Interviewer: The target is a DUF5675 domain-containing protein from Gammaproteobacteria: MLTLYRKYFPDRTESELTMPDGTKICFLERPDLNNIPFKSCIPEGVYIVDRDYTGQHQFYRLRDVEGRTDIEIHLANYVHQLAGCLAPCMKIVDGVGINSEAAMDILLEWFGDSSWILEITHELD

The starting binder is a nanobody: QVQLVQSGGGLVQAGGSLRLSCAASVRLSSLVVIGWYRQAPGKQRELVADIRLSDRLFYADSGKGRFTISRDNAKNTVYLQMNRLKPEDTAVYYCHAITQEDGPSEAWGQGTQVTVSS

Predicted starting complex, target first:
């Protein structure tokens, strides 16, 4: 299980995932607007992630997200390109994702066609 | 396949307490997560509380400070202690687990009704 640690902003959500070898990937998401379709990031929790060959983007898809359909992990650089999906990036600068393709390649190298488990949470201290 | 058998629930007055139980057909140590969702009439199903790997506990804001999740590894059972119950806690409560054995899969309990009268 990999853990995605969110940071919430009024206009976006920025997250960080650490791979088993210590490599860090950022994720860009919509702001938290109570799971409103097309406007909000998805709820925190534990999700099964499947390789998706049937969707428009054909990378990864989250299984059984409550109140949502077609929640994918796909390439994007800007929040407005997301309808609640998650975009991997190598870095986020001023709310803009950098090099989404390289970050996705890291995910594809680790998981390939296998399903995996993603925890989405925020840091509490 | 993991099987989850729920017990507990029922009717209680506001301010009362209930304890929900969920027995797993496998050792709890083989589960990535085990916990509770609830669904009130006309609402989306929502996460209430769970136990994750490394014994990390999660509580949703709706029950935080009132609900306690715990486990008995010897009985392969998870408990949700619900105190100071409110009419808004009225819902069907579902046990949920995810396992990683032979690839990720999830299991759901049969559901139990909790009704909190005012």

Where do they meet?

Designer: Binder V32, V33, I98, Q100 and P104 cover a hydrophobic patch around target V46, I48 and I117. Binder R52 and R56 form salt bridges with target E119, and framework R45 with target E66. Numbering is sequential along each chain, and all edits are to the binder. Every structure and outcome here is computed, not measured.

Interviewer: Should I expect V32→T to boost binding?

Designer: No, expect no change. The similarly sized threonine still rests against target M1 and I117. Valine stays.

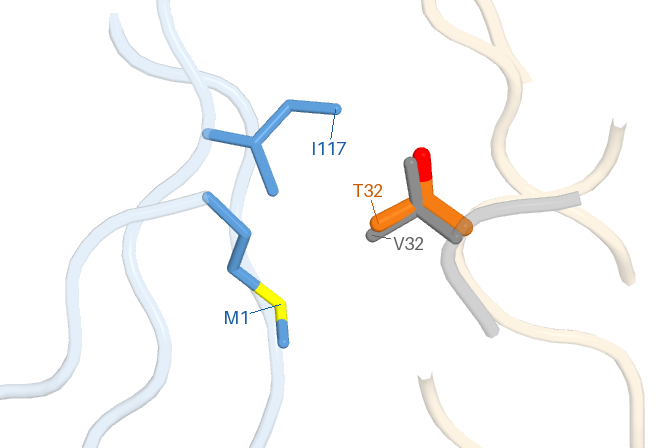
V32→T beside target M1 and I117, with the old side chain gray, the new one orange and target residues blue. Only one of the repeated predictions is pictured each time, with dashes for its possible hydrogen bonds; only those that persist from model to model count as bonds in the text.

Interviewer: Does the binder attach better after F58→Y + T99→Y + D102→G + E106→L?

Designer: Yes, it is predicted to. In CDR3, E106 sits near the like-charged target D64, whereas leucine packs against target I48. Binder Q44 also gains a hydrogen bond to target N35. Trading repulsion for hydrophobic contact plausibly helps, though no edit is isolated. All four carry forward.

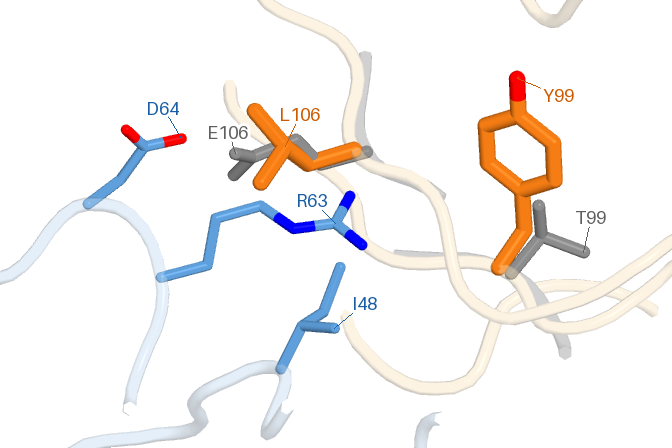
E106→L and T99→Y, with target I48, R63 and D64.

Interviewer: What is the expected affinity change for L31→D + V32→T + S105→N + L106→Y?

Designer: A decrease. Y106 hydrogen-bonds to the backbone of target I48 and R63, but residue 32 loses target M1 and I117. The added bonds apparently fail to offset the combined costs.

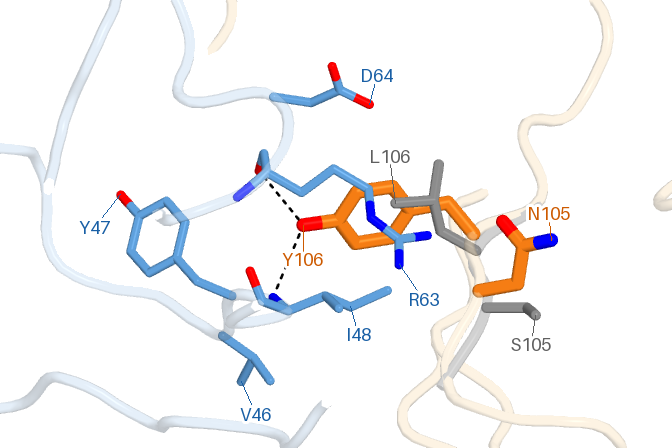
L106→Y and S105→N, with target I48, R63 and D64.

Interviewer: Does V32→I + R56→L + I98→V + S105→T compromise binding?

Designer: Yes, severely, in the prediction, and no reliable pose emerges. Leucine cannot replace R56's salt bridges to target E119 and D125, and valine offers the hydrophobic patch less than I98. Either could contribute.

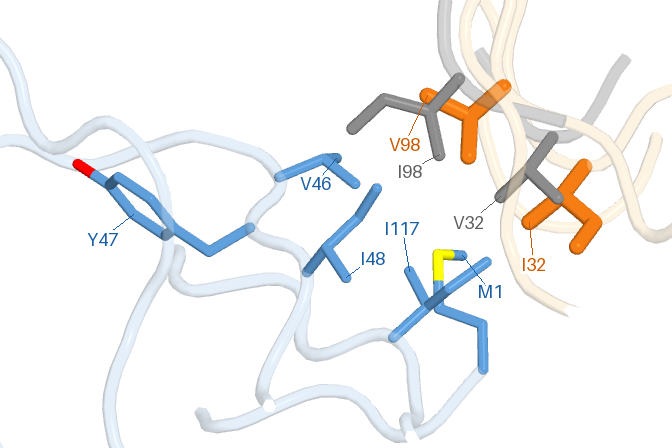
I98→V and V32→I, with target M1, V46, I48 and I117.

Interviewer: Is V33→Y likely to boost binding?

Designer: No, expect a steep decline. Tyrosine still touches target V46, but binder Q44 loses its bond to target N35. The ring may be too bulky here.

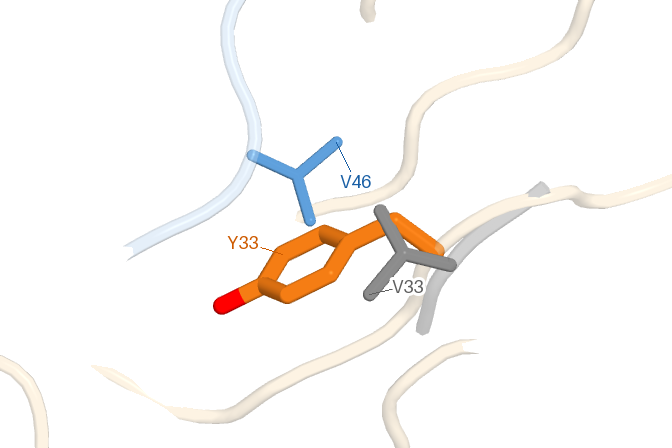
V33→Y beside target V46.

Interviewer: Does S29→D + S54→N + Y99→T + L106→K attach better?

Designer: No, far less well, as modelled, with no dependable placement. Of the replaced residues, only L106 has a steady contact, with target I48, but that doesn't establish the cause.

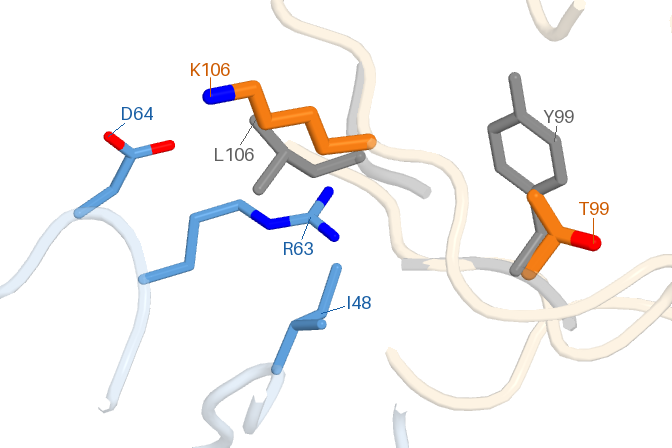
L106→K and Y99→T laid onto the earlier pose, with target I48, R63 and D64.

Interviewer: What affinity change do you expect from V32→W + R52→N + L53→K + R56→N?

Designer: A large decrease, and the pose becomes uncertain. Both CDR2 arginines that pair with target E119 are gone, a likely contributor.

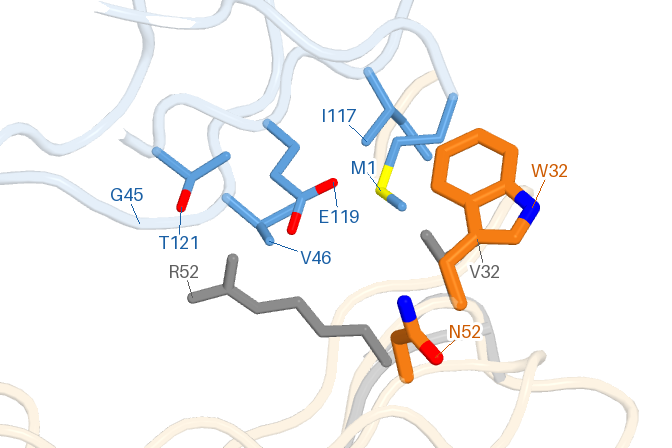
V32→W and R52→N laid onto the earlier pose, with target M1, V46, I117 and E119.

Interviewer: Does V32→L + R52→S + R56→E + S105→E compromise binding?

Designer: Yes, a large loss is predicted, without a convincing pose. The same arginines disappear, and E56 may also repel target E119.

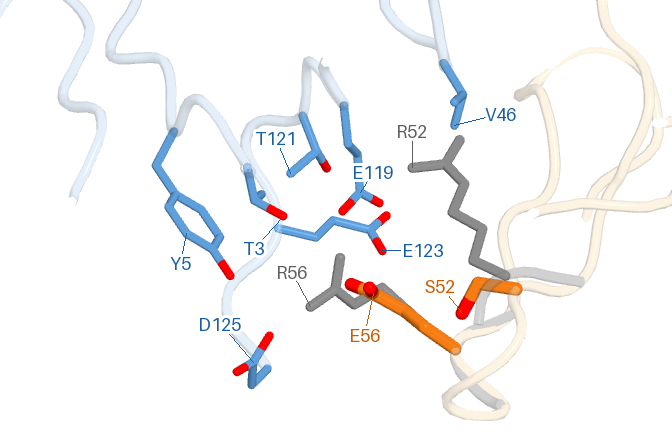
R52→S and R56→E laid onto the earlier pose, with target V46, E119 and D125.

Interviewer: Should I expect a boost from P104→L?

Designer: No, expect about the same. Leucine keeps proline's contacts with target I48, S115, W116 and I117 and adds a backbone hydrogen bond to target R63. However, binder V32 loses target M1 and binder I98 loses target I117, so gains and losses may cancel. Proline stays.

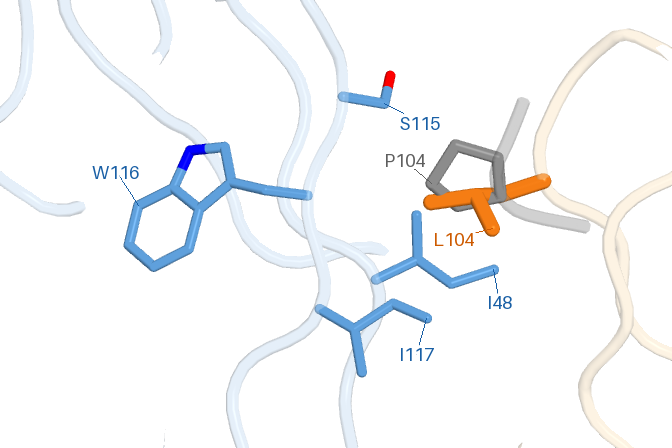
P104→L beside target I48, S115, W116 and I117.

Interviewer: Is attachment better after R52→V + Y58→F + I98→L + L106→F?

Designer: No, it is predicted to be much poorer. The binder sits differently: residue 52 moves from target V46 and E119 to I48, and residue 106 from target I48 to S114. Losing R52's salt bridge may let it slip.

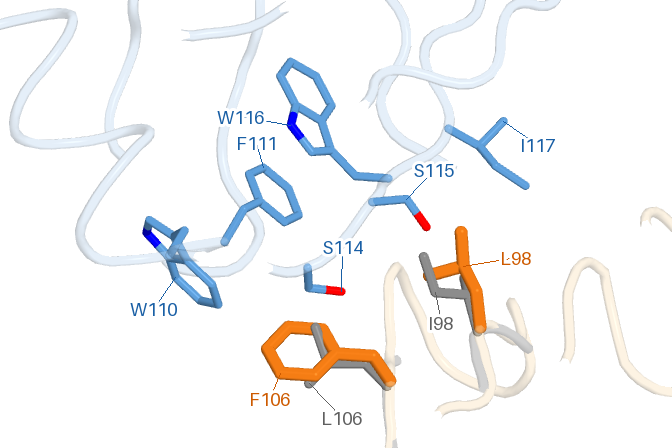
I98→L and L106→F, with the old binder laid onto the new pose beside target S114, S115, W116 and I117.

Interviewer: How should affinity change with R52→G + L53→V + S105→I + L106→Y?

Designer: Expect a sharp drop, with no trustworthy pose. Glycine has no side chain to replace R52's contacts with target V46 and E119, though the other edits may share the blame.

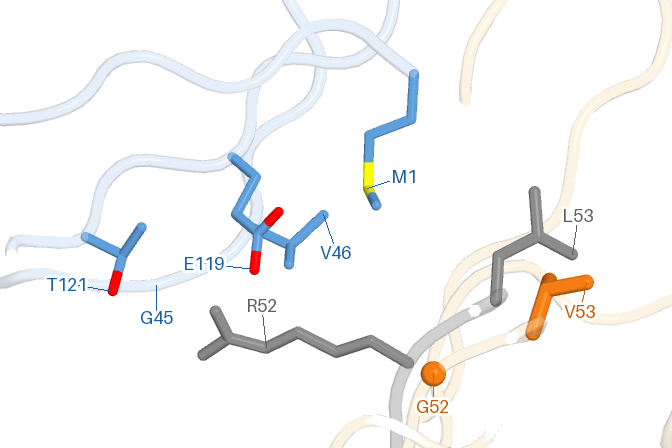
R52→G and L53→V laid onto the earlier pose, with target M1, V46 and E119.

Interviewer: Does V33→L compromise binding relative to the best design so far?

Designer: Yes, though the predicted loss is smaller than with tyrosine. Contact with target V46 persists, so the trend suggests a space sized for valine.

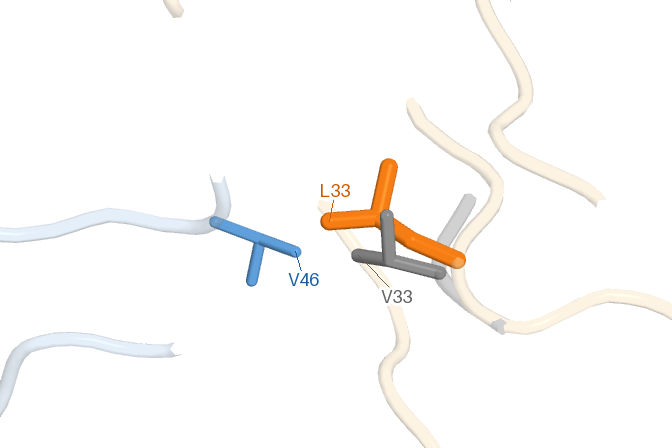
V33→L beside target V46.

Interviewer: Should I expect I98→L to boost binding?

Designer: No, expect a decline. Both isomers touch target V46, I48 and I117, so the contacts don't explain it. Isoleucine's branching may simply fit better.

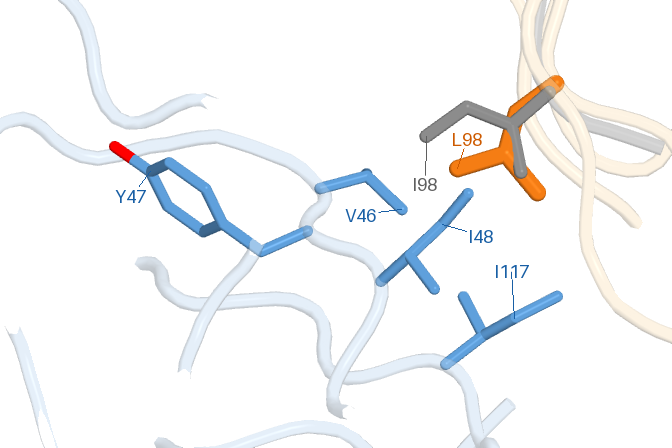
I98→L beside target V46, I48 and I117.

Interviewer: Does the I98→M variant attach better?

Designer: No, much less well, by prediction. Methionine keeps those contacts and adds target Y47, but binder R45 loses its salt bridge to target E66. The longer, flexible chain may disturb the binder's seating.

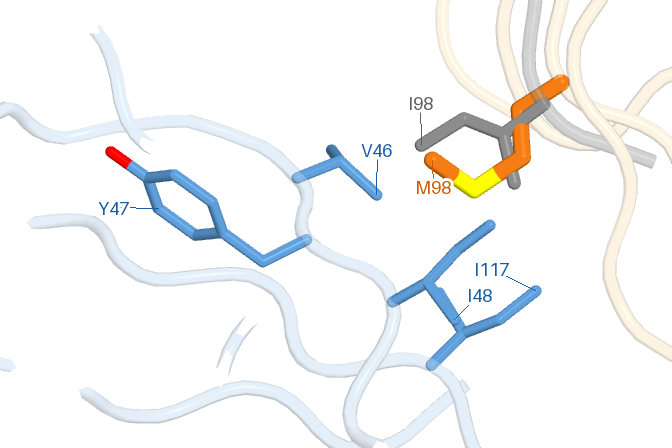
I98→M beside target V46, Y47, I48 and I117.

Interviewer: What is the expected affinity change for S29→D + Y99→T + G102→D + L106→K?

Designer: None to speak of, so these edits aren't kept. Like leucine, lysine lies against target I48, presumably using its hydrocarbon stem. The earlier variant with S54→N instead of G102→D fares far worse, so either N54 hurts or D102 compensates.

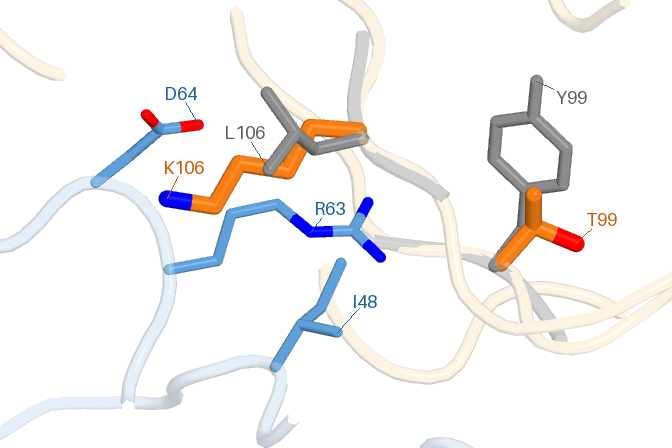
L106→K and Y99→T, with target I48, R63 and D64.

Interviewer: Does S54→P compromise binding?

Designer: No, it's a predicted improvement, and it carries forward. Neither residue steadily touches the target, but binder Y58 gains a hydrogen bond to target E44. Proline restricts the backbone and may hold CDR2 in a favorable shape.

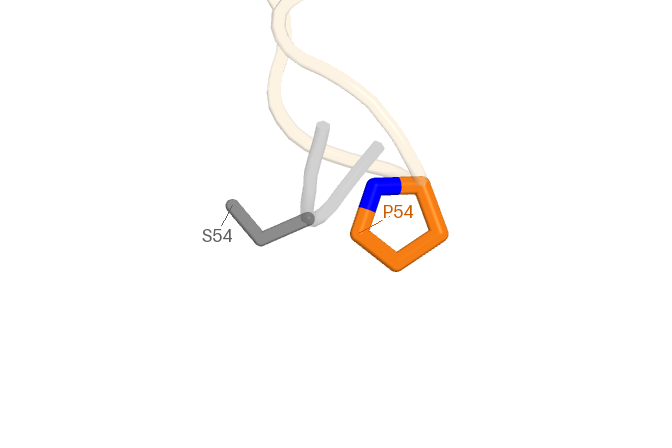
S54→P, with no target residue close enough to draw.

Interviewer: Is a boost likely from V32→I + V33→Y + R56→Y + L106→V?

Designer: No, expect a large decline and no clear pose. The variant removes R56's charge pairing with target E119 and includes V33→Y, which is costly alone.

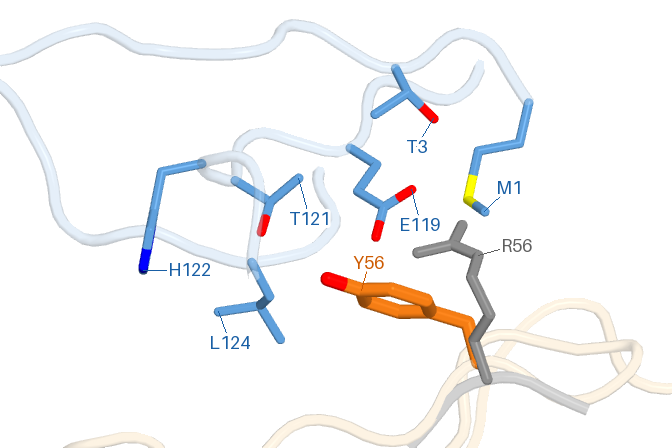
R56→Y laid onto the earlier pose, with target T3, E119 and T121.

Interviewer: Does the binder attach better after V32→F + R52→L + Y58→R + S105→Y?

Designer: No, modelled attachment is far weaker, and the placement is unresolved. The edits replace R52 and Y58, the partners of target E119 and E44, though their separate effects are unknown.

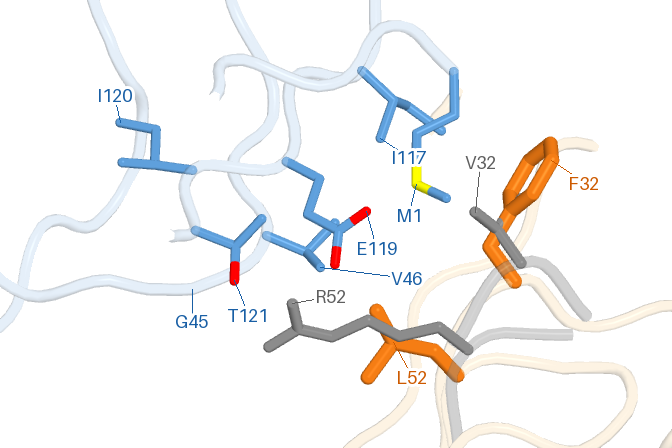
R52→L and V32→F, with target M1, V46, I117 and E119.

Interviewer: Which design is best overall?

Designer: The one carrying S54→P + F58→Y + T99→Y + D102→G + E106→L, predicted to bind far better than the start: QVQLVQSGGGLVQAGGSLRLSCAASVRLSSLVVIGWYRQAPGKQRELVADIRLPDRLYYADSGKGRFTISRDNAKNTVYLQMNRLKPEDTAVYYCHAIYQEGGPSLAWGQGTQVTVSS

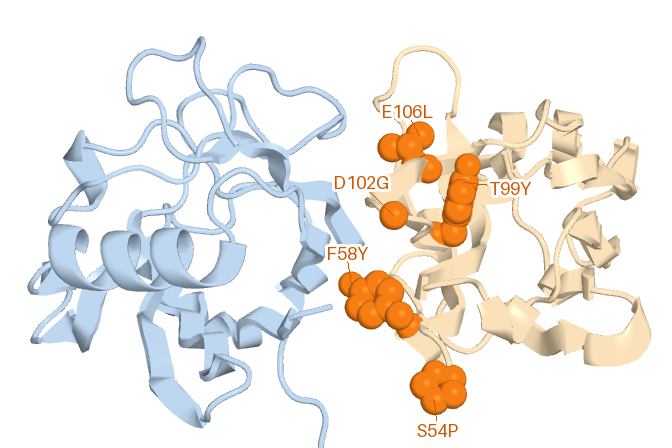
The final complex, with the target pale blue, the binder pale orange and side chains that differ from the start as orange spheres.

Interviewer: What does this target want from a binder?

Designer: The predictions favor closely fitting hydrophobic side chains over target V46, I48 and I117, particularly binder V33 and I98. Other binder positions look more tolerant: 32 takes valine or threonine, 104 proline or leucine, and 106 leucine or, in one combination, lysine.

Around that patch, they favor partners for the target's acids: binder R52 and R56 for target E119, binder R45 for target E66, and binder Y58 for target E44, apparently helped by proline at 54.

They argue against enlarging binder residue 33, swapping its I98 even for similar side chains, and probably placing an acid near target D64. Every variant lacking binder R52 or R56 also fares far worse, although each carries other edits too.